# Fitting a nanobody to SecB, swap by swap

A protein surface that mixes oily side chains with exposed backbone poses an awkward chemical problem: a binder has to cover the grease without burying polar groups that then lack a partner. Our site, on the preprotein translocase subunit SecB from Bacteroidota, is such a surface, with leucines and a phenylalanine among polar and charged residues on strands, loops and helices. All structures and outcomes here are computational predictions, and none has been measured by experiment.

The target sequence: MEKAAFTLTNYQFEKVNIDLTQHTSNDLLLDFDPKGAYINQESVYELTFVVTIFVQGQTAPFVLVQCKGWFNFENLSSYEAIPDYFYRNAIAILFPYVRAYVSLVTTQANVPGVIIPTLNLSGLEGSLKNNTTQK

The starting nanobody: QVQLQESGGGLVQAGGSLRLSCAASGRILFPIAMGWFRQAPGTEREFVAAISRSDGSTYYADSVKGRFTISIDKAKNTVYLQMNSLKPEDTAVYYCAAGAGDIYGPNYDYWGQGTQVTVSS

Modelled complex:
């Protein structure tokens, strides 16, 4: 059996929200929320990756960025055959675009730019797998 | 940079309980996962427990499963390790770790200074 190969074929920033009324300090908390959907008919995986930025101690966000990425598989027999390494790799492929966009929107809003550190996000693999549905 | 400050270590009799705390501070926090490792003299640092901030999933080393409970207070950016039914073998320096790397491995981005736990027989 050949190993499944996959490629990011497109991405889109679906939602960007900045609320400067919530920017009351520069002490920030970044939250990452990956969700997925596998489209059986097309062998396509949709990754929805949301980054939310809060001032620490607040529940209303200062920034929200929602990015969707589409991944095509080669040689994938079924949803159940998606290898576990796909989930962490898909996040790693999409993350640089999201990181750059967060920096862009915060800098252009004329607040101190938020630069998300270069991160190994493999700890999100389980969360993405658990939050993946079939269509 | 993220800084981690452990507290709650000390001396306790076998069968007793301790609760460790680790507070994360810094200008930008991103603790996707937080956890605990421990190191006894002459040994390598070993995984104890971790919790994922994203979905609340918990992970435990087999040697502590059923005795230790990890939890998180997201508002305070603080992780707790409730240690029950302590044994002399649990004696070690306990280190807090935070980051986004492999849950079980030592590749966490940030580490605390450690807190001593001593369990007397």
């Amino acid at each position: 059996m050949e190993k499944a190969a996959f490629t990011l074929t497109n991405y889109q920033f679906e939602k960007v929200n900045i609320d400067l009324t919530q920017h009351t300090s520069n002490d920030l908390l970044l939250d990452f929320d990956p969700k997925g959907a596998y489209i059986n008919q097309e062998s396509v995986y949709e990754l929805t990756f949301v980054v939310t930025i809060f001032v620490q101690g607040q529940t209303a966000p200062f920034v929200l960025v929602q990015c969707k990425g589409w991944f095509n598989f080669e040689n994938l027999s079924s949803y159940e055959a998606i290898p576990d390494y796909f989930y962490r790799n898909a996040i790693a492929i999409l993350f640089p675009y999201v990181r750059a966009y967060v920096s862009l929107v915060t800098t252009q809003a004329n607040v101190p730019g938020v630069i998300i550190p270069t991160l190994n996000l493999s700890g999100l693999e389980g969360s993405l797998k658990n939050n993946t549905t079939q269509k | 940079q993220v800084q981690l400050q452990e507290s709650g270590g000390g001396l306790v009799q076998a069968g007793g309980s301790l609760r460790l705390s680790c507070a994360a501070s810094g200008r930008i926090l991103f603790p996707i996962a937080m956890g605990w490792f421990r190191q006894a003299p002459g040994t390598e640092r070993e995984f104890v427990a971790a919790i994922s901030r994203s979905d609340g999933s918990t992970y435990y080393a087999d040697s502590v499963k059923g005795r230790f409970t990890i939890s998180i207070d997201k508002a305070k950016n603080t992780v707790y390790l409730q240690m029950n039914s302590l044994k002399p073998e649990d004696t070690a320096v306990y280190y807090c770790a935070a980051g986004a790397g492999d849950i079980y491995g030592p590749n966490y981005d940030y580490w605390g200074q450690g807190t001593q736990v001593t369990v007397s027989s």

Numbering runs sequentially along each chain and follows no antibody scheme. Every swap is in the binder, and each design is built on the best so far, the current lead, and compared with it.

## Design 1: A33N

Ala33 sits in CDR1 and has no contacts we can assign, because the starting nanobody has no reliable pose on the target. With asparagine here, the modelled interface improves. The new side chain hydrogen-bonds to the backbone of target Gly123, something a methyl group cannot do, and this probably helps settle the pose. A33N becomes the current lead.

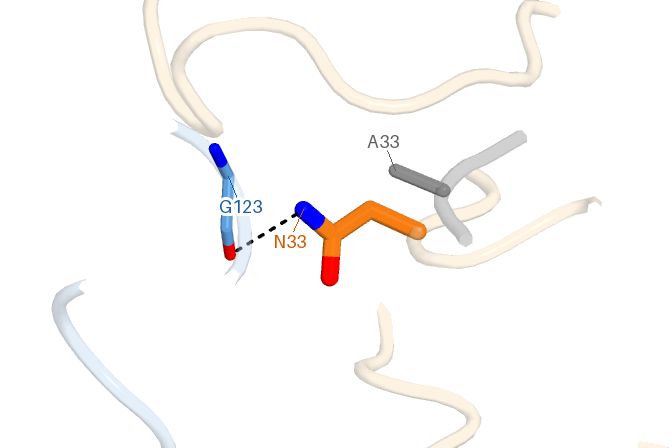
The A33N swap beside target Gly123, with the old side chain gray, the new one orange and the target blue. The close-ups each come from a single predicted structure, whose polar contacts are dashed; some don't hold up in repeat predictions, and the text doesn't count them.

## Design 2: R27T and I32E

In CDR1, Arg27 uses its backbone to hydrogen-bond with target Leu28 and Gln56, while Ile32 rests against target Phe32 and Leu124. Predicted affinity falls steeply, and no credible pose remains. Putting a carboxylate against those oily side chains is a plausible cause, though the threonine may share the blame.

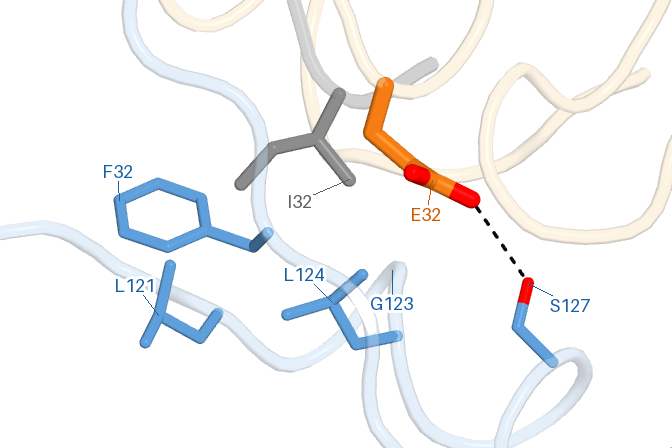
Binder swap I32E with target Phe32, Leu121, Gly123, Leu124 and Ser127.

## Design 3: A100T and I103Q

In CDR3, Ala100 lies against target Leu121 and shares a backbone hydrogen bond with Gly123, which the binder's Ile103 only grazes. This pair comes out ahead in the prediction and is carried forward.

Thr100 keeps the alanine's contacts and adds a hydrogen bond to the backbone of target Asn120. Threonine seems well suited, offering a hydroxyl for the backbone and a methyl for the greasy surroundings. Gln103 makes no lasting contact, though its contribution cannot be separated out. Binder Asn33 loses its bond to Gly123, so the lead no longer relies on it.

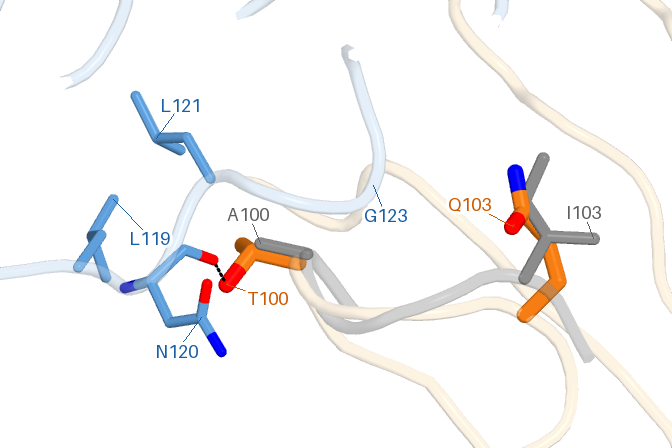
A100T and I103Q alongside target Leu119, Asn120, Leu121 and Gly123.

## Design 4: F30P, I32L and N107D

Binder Phe30 covers target Phe32, Pro117 and Leu119, and binder Ile32 meets target Phe32, Leu121, Gly123 and Leu124. Asn107, in CDR3, has no stable contact. Together the swaps are expected to enhance affinity, and all three join the current lead.

Pro30 retains only target Leu119, Leu32 disengages, and Asp107 brushes target Asn120. The packing shifts to the binder's Ile28, now on target Leu30, and its Pro31, on target Leu30 and Phe32. Meanwhile binder Arg27 and Arg53 give up salt bridges to target Asp27 and Asp31 respectively, and Arg53 stops packing on target Leu29. Proline may stiffen CDR1 in a shape that fits better, but no single swap can take the credit.

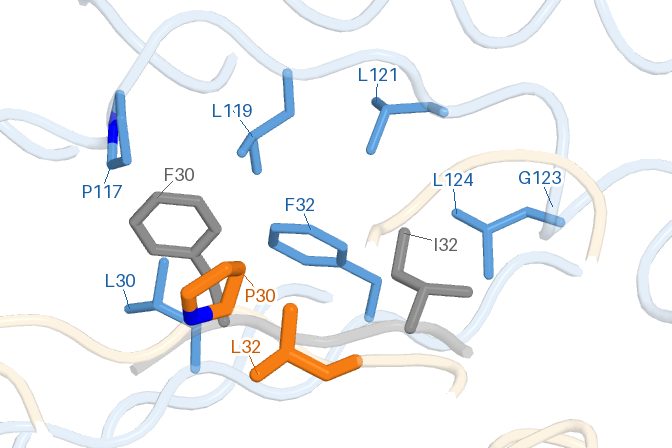
F30P and I32L with target Leu30, Phe32, Pro117, Leu119, Leu121, Gly123 and Leu124.

## Design 5: L29I, P31Y and D102Y

Binder Leu29 pairs its backbone with target Leu28 and Leu30 and leans on Gln56. Binder Pro31 sits on target Leu30 and Phe32. In CDR3, Asp102 forms a salt bridge with target Arg88 and a hydrogen bond from its backbone to Ser122.

The modelled interface deteriorates badly, leaving no trustworthy pose. The swaps disturb both loops at once, crowding a proline's place and removing the charge that faces Arg88, so the culprit is uncertain.

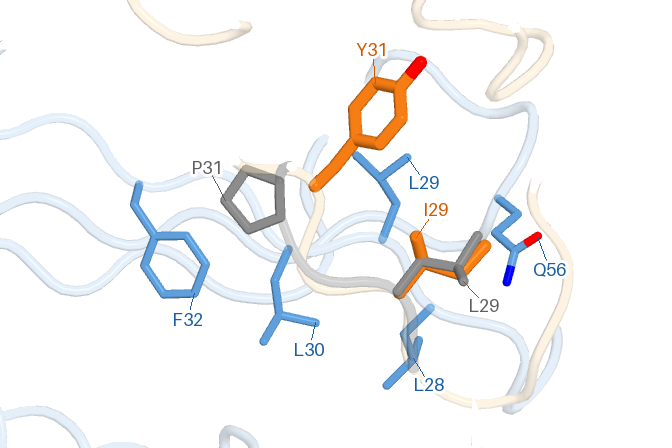
L29I and P31Y near target Leu28, Leu29, Leu30, Phe32 and Gln56.

## Design 6: L29A and D102T

Here the binder's Leu29, with its backbone pairing and its contact on target Gln56, is shortened, and Asp102, the partner of target Arg88, becomes neutral. The design comes out far behind in the prediction.

Ala29 still pairs with the target strand but no longer packs on Gln56, and binder Gly26 loses its bond to that residue. Thr102 merely skims target Ser122 and Gly123. New bonds from binder Ala24, Arg53 and Ala75 to target Gln56, Asp31 and Gly57 do not compensate. Backbone pairing apparently needs side-chain support from the leucine, the aspartate or both.

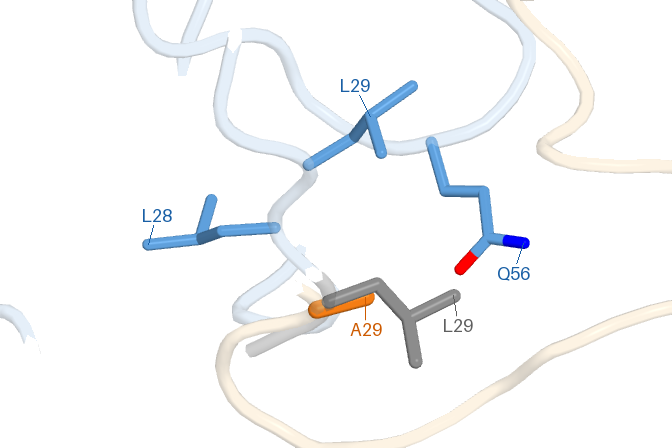
Binder swap L29A with target Leu28, Leu29 and Gln56.

## Design 7: R27W and S54N

Arg27 shares a backbone hydrogen bond with target Leu28, and Ser54, in CDR2, just reaches target Ser127. These swaps are expected to hurt a great deal, and the binder finds no dependable pose. The old contacts do not explain why, although a rigid indole might be hard to fit beside the strand pairing.

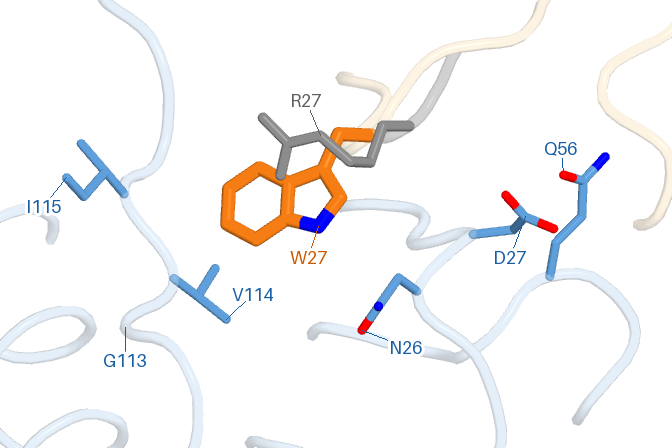
R27W amid target Asn26, Asp27, Gln56, Gly113, Val114 and Ile115.

## Design 8: L29A and D107S

Binder Leu29, which lies along the target strand and against Gln56, again becomes alanine, now alongside a swap of Asp107, which lightly touches target Asn120. Predicted affinity drops sharply and the pose becomes unreliable. Since Asp102 is intact this time, suspicion of L29A grows, but losing the charge at 107 could also matter.

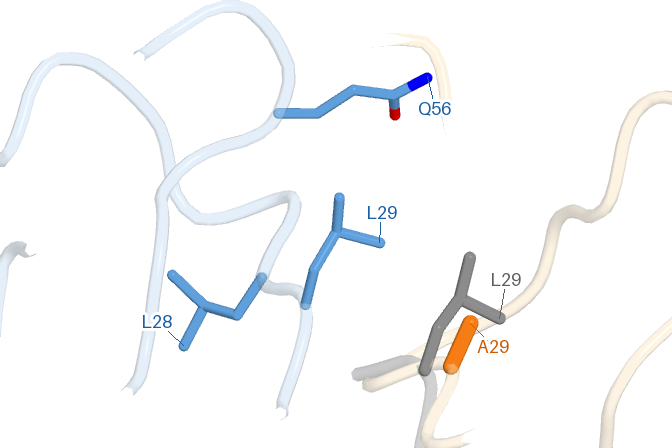
L29A in the binder, shown with target Leu28, Leu29 and Gln56.

## Design 9: S54G and T100A

Ser54 has only a glancing contact with target Ser127, whereas Thr100 hydrogen-bonds to the backbones of target Asn120 and Gly123. The combination is expected to reduce affinity.

Gly54 makes no sustained contact, and Ala100 only grazes target Asn120, Leu121, Gly123 and Leu124. Binder Asp102 also loses its bond to target Ser122, which suggests that the threonine helps hold neighbouring CDR3 residues in place.

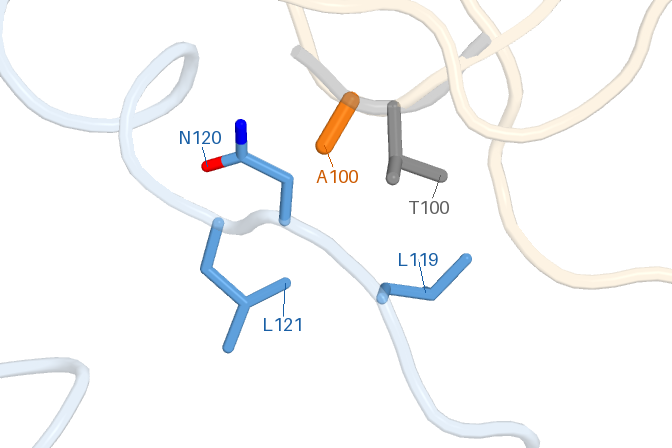
T100A next to target Leu119, Asn120 and Leu121.

## Design 10: L29F, S54V and D107F

All three replacements are hydrophobic. They take the places of binder Leu29, on the target strand and Gln56, and of Ser54 and Asp107, at the fringes of target Ser127 and Asn120. The prediction puts this design well behind the current lead, with no convincing pose. Phenylalanine may fit poorly at 29, and the other two swaps put grease beside polar residues.

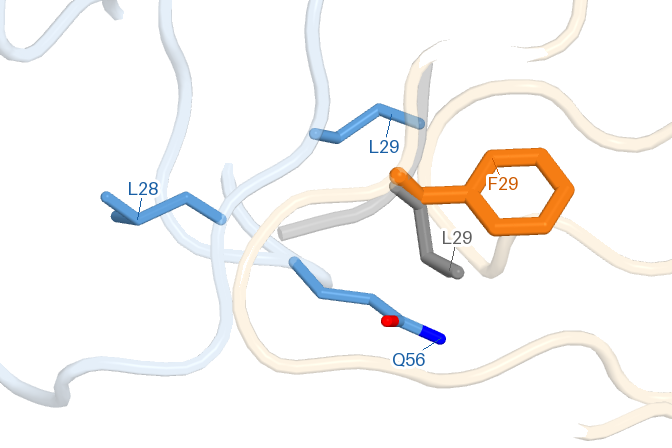
Binder swap L29F with target Leu28, Leu29 and Gln56.

## Design 11: N33L, T100A and D107N

Asn33 has no regular partner by now, Thr100 bonds to target Asn120 and Gly123, and Asp107 brushes Asn120. The modelled interface deteriorates markedly.

Neither Leu33 nor Asn107 engages the target, though binder Arg53 picks up target Leu29. Ala100 packs on target Leu121 and keeps the Gly123 bond, but the bond to Asn120 goes, as does that between binder Asp102 and target Ser122. The missing hydroxyl is again a likely contributor, though it may not explain a loss this large.

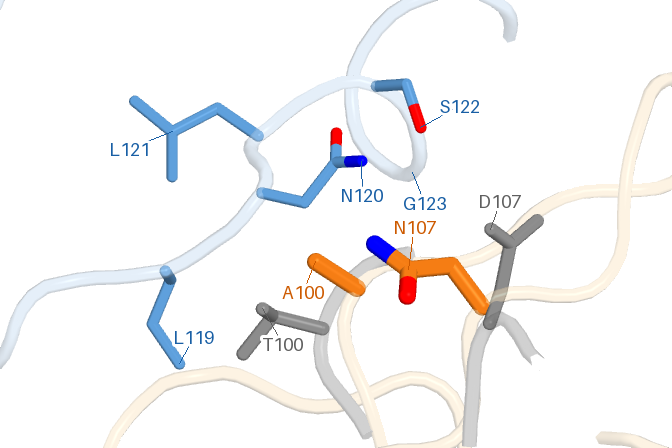
T100A and D107N with target Leu119, Asn120, Leu121, Ser122 and Gly123.

## Design 12: P31I

The only swap is at binder Pro31, whose ring lies on target Leu30 and Phe32. Predicted affinity falls a long way.

Isoleucine is amply hydrophobic, yet it makes no steady contact. Binder Leu32 instead meets target Gly123 and Leu124, binder Arg53 meets target Leu29, and Asp102 in CDR3 loses its bond to target Ser122. This isolates the proline's value, which probably lies in its compact ring and its hold on the loop's shape.

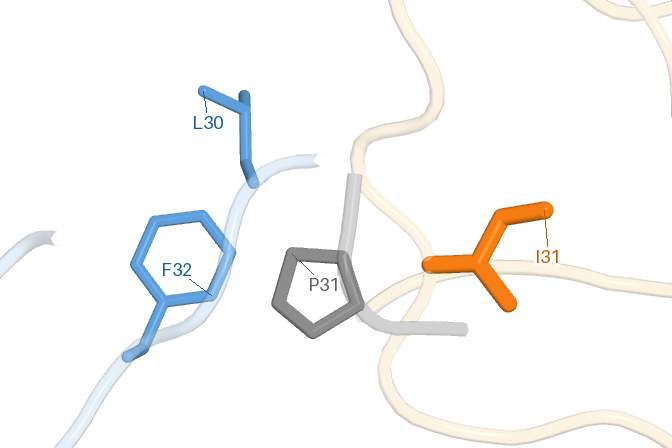
P31I beside target Leu30 and Phe32.

## Design 13: G101A and Q103I

In CDR3, Gly101 hovers at target Asn120, Ser122 and Gly123, while Gln103 has no consistent contact. Predicted affinity rises, and this design becomes the current lead.

Ala101 packs against target Asn120 and shares a backbone hydrogen bond with it, and binder Thr100 gains packing on target Leu121. The restored Ile103 stays clear of the target. The methyl at 101 probably adds a snug contact and limits the loop's freedom, although an indirect effect of Ile103 remains possible.

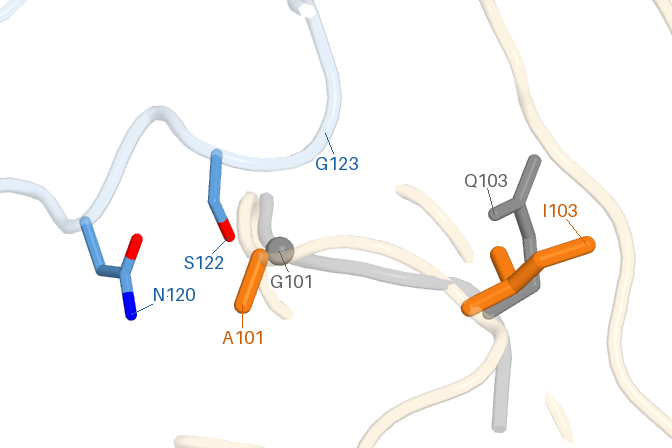
G101A and Q103I near target Asn120, Ser122 and Gly123.

## Design 14: P31V and R53Y

Binder Pro31 rests on target Leu30 and Phe32, and Arg53, in CDR2, scarcely reaches target Leu29. The pair is expected to reduce affinity substantially.

Val31 does find partners, packing on target Leu29, Leu30 and Asp31 and bonding to the Leu30 backbone, but it leaves Phe32. Tyr53 has no firm contact. In CDR3, Thr100 loses target Leu119 and Ala101 loses its grip on target Asn120. As with P31I, replacing the proline seems to unsettle the other loop, so a local gain can mislead.

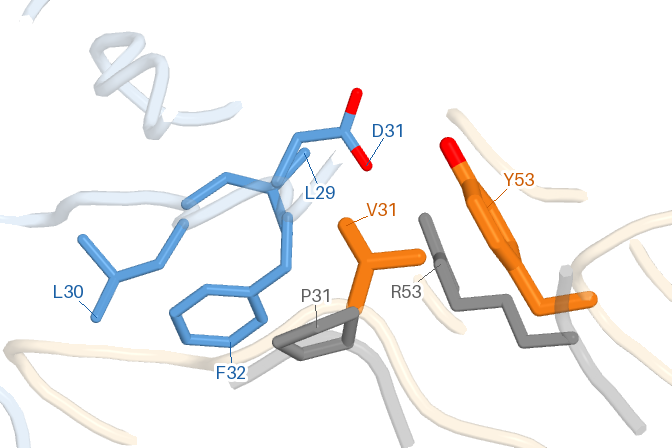
P31V and R53Y with target Leu29, Leu30, Asp31 and Phe32.

## Design 15: P30Y and T100A

Binder Pro30 and Thr100 both pack on target Leu119, and the threonine also contacts Leu121 and bonds to Asn120 and Gly123. The swaps are expected to hurt severely, and no reliable pose emerges. Changing both residues that cover Leu119 may weaken the point where CDR1 and CDR3 meet on the target.

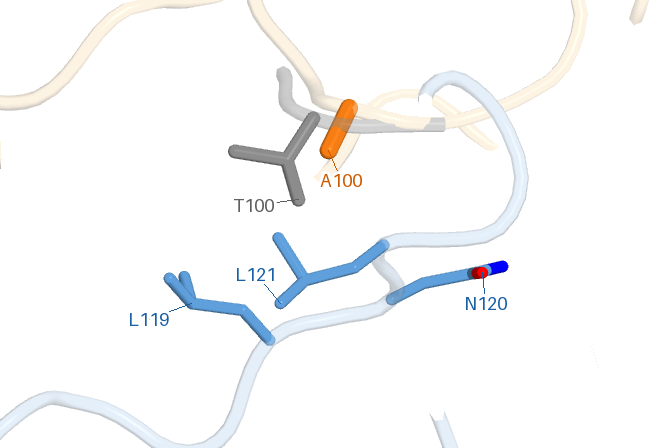
T100A beside target Leu119, Asn120 and Leu121.

## Design 16: T100A and A101G

Thr100 lies across target Leu119 and Leu121 while bonding to Asn120 and Gly123, and Ala101 both packs on and bonds to Asn120. With both trimmed, the modelled interface deteriorates greatly.

Their backbone-to-backbone bonds survive, as does packing on Leu121, but the other contacts go. Binder Asp102 loses its links to target Arg88 and Ser122, and binder Leu29 leaves target Leu29. Added contacts from binder Pro30 and Pro31 to target Pro117 and Asp31 do not make up the difference. The two small side chains probably help position the aspartate.

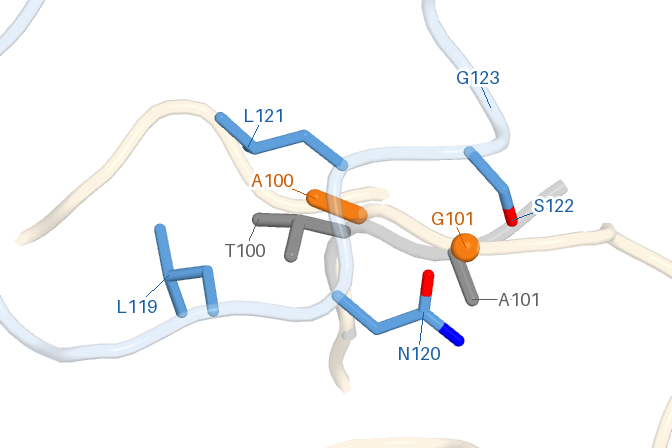
T100A and A101G with target Leu119, Asn120, Leu121, Ser122 and Gly123.

## What this target wants

Design 13 is the best overall, far ahead of the start in the prediction and with a confidently modelled interface. It carries F30P, I32L, A33N, A100T, G101A and N107D.

Its sequence: QVQLQESGGGLVQAGGSLRLSCAASGRILPPLNMGWFRQAPGTEREFVAAISRSDGSTYYADSVKGRFTISIDKAKNTVYLQMNSLKPEDTAVYYCAAGTADIYGPDYDYWGQGTQVTVSS

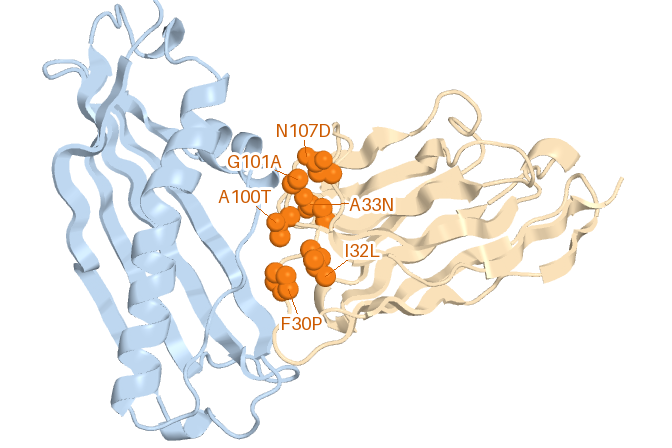
The final complex, with the target pale blue, the binder pale orange and side chains that differ from the start as orange spheres.

The predictions favor a CDR1 that runs along the target strand. Binder Arg27 and Leu29 pair through their backbones with target Leu28, binder Leu29 also pairs with target Leu30, and Gly26 bonds to target Gln56. Aliphatic side chains support this, with binder Ile28 on target Leu28 and Leu30, and binder Leu29 on target Leu29 and Gln56. Binder Pro30 then covers target Leu119, and Pro31 covers target Leu30 and Phe32. The case for proline at 31 is the cleanest, since it was tested alone.

In CDR3 they favor short side chains that complement backbone hydrogen bonds: threonine at 100 for target Leu119, Leu121 and the Asn120 backbone, alanine at 101 against Asn120, and aspartate at 102 facing Arg88 and Ser122.

They disfavor replacing Pro31, even with another hydrophobic residue. On the weaker evidence of combined swaps, they also argue against changing binder Leu29 or Arg27, removing the hydroxyl at 100 or the charge at 102, or placing an acid against the target's oily patch. New contacts elsewhere are no substitute in these models for keeping both loops seated together.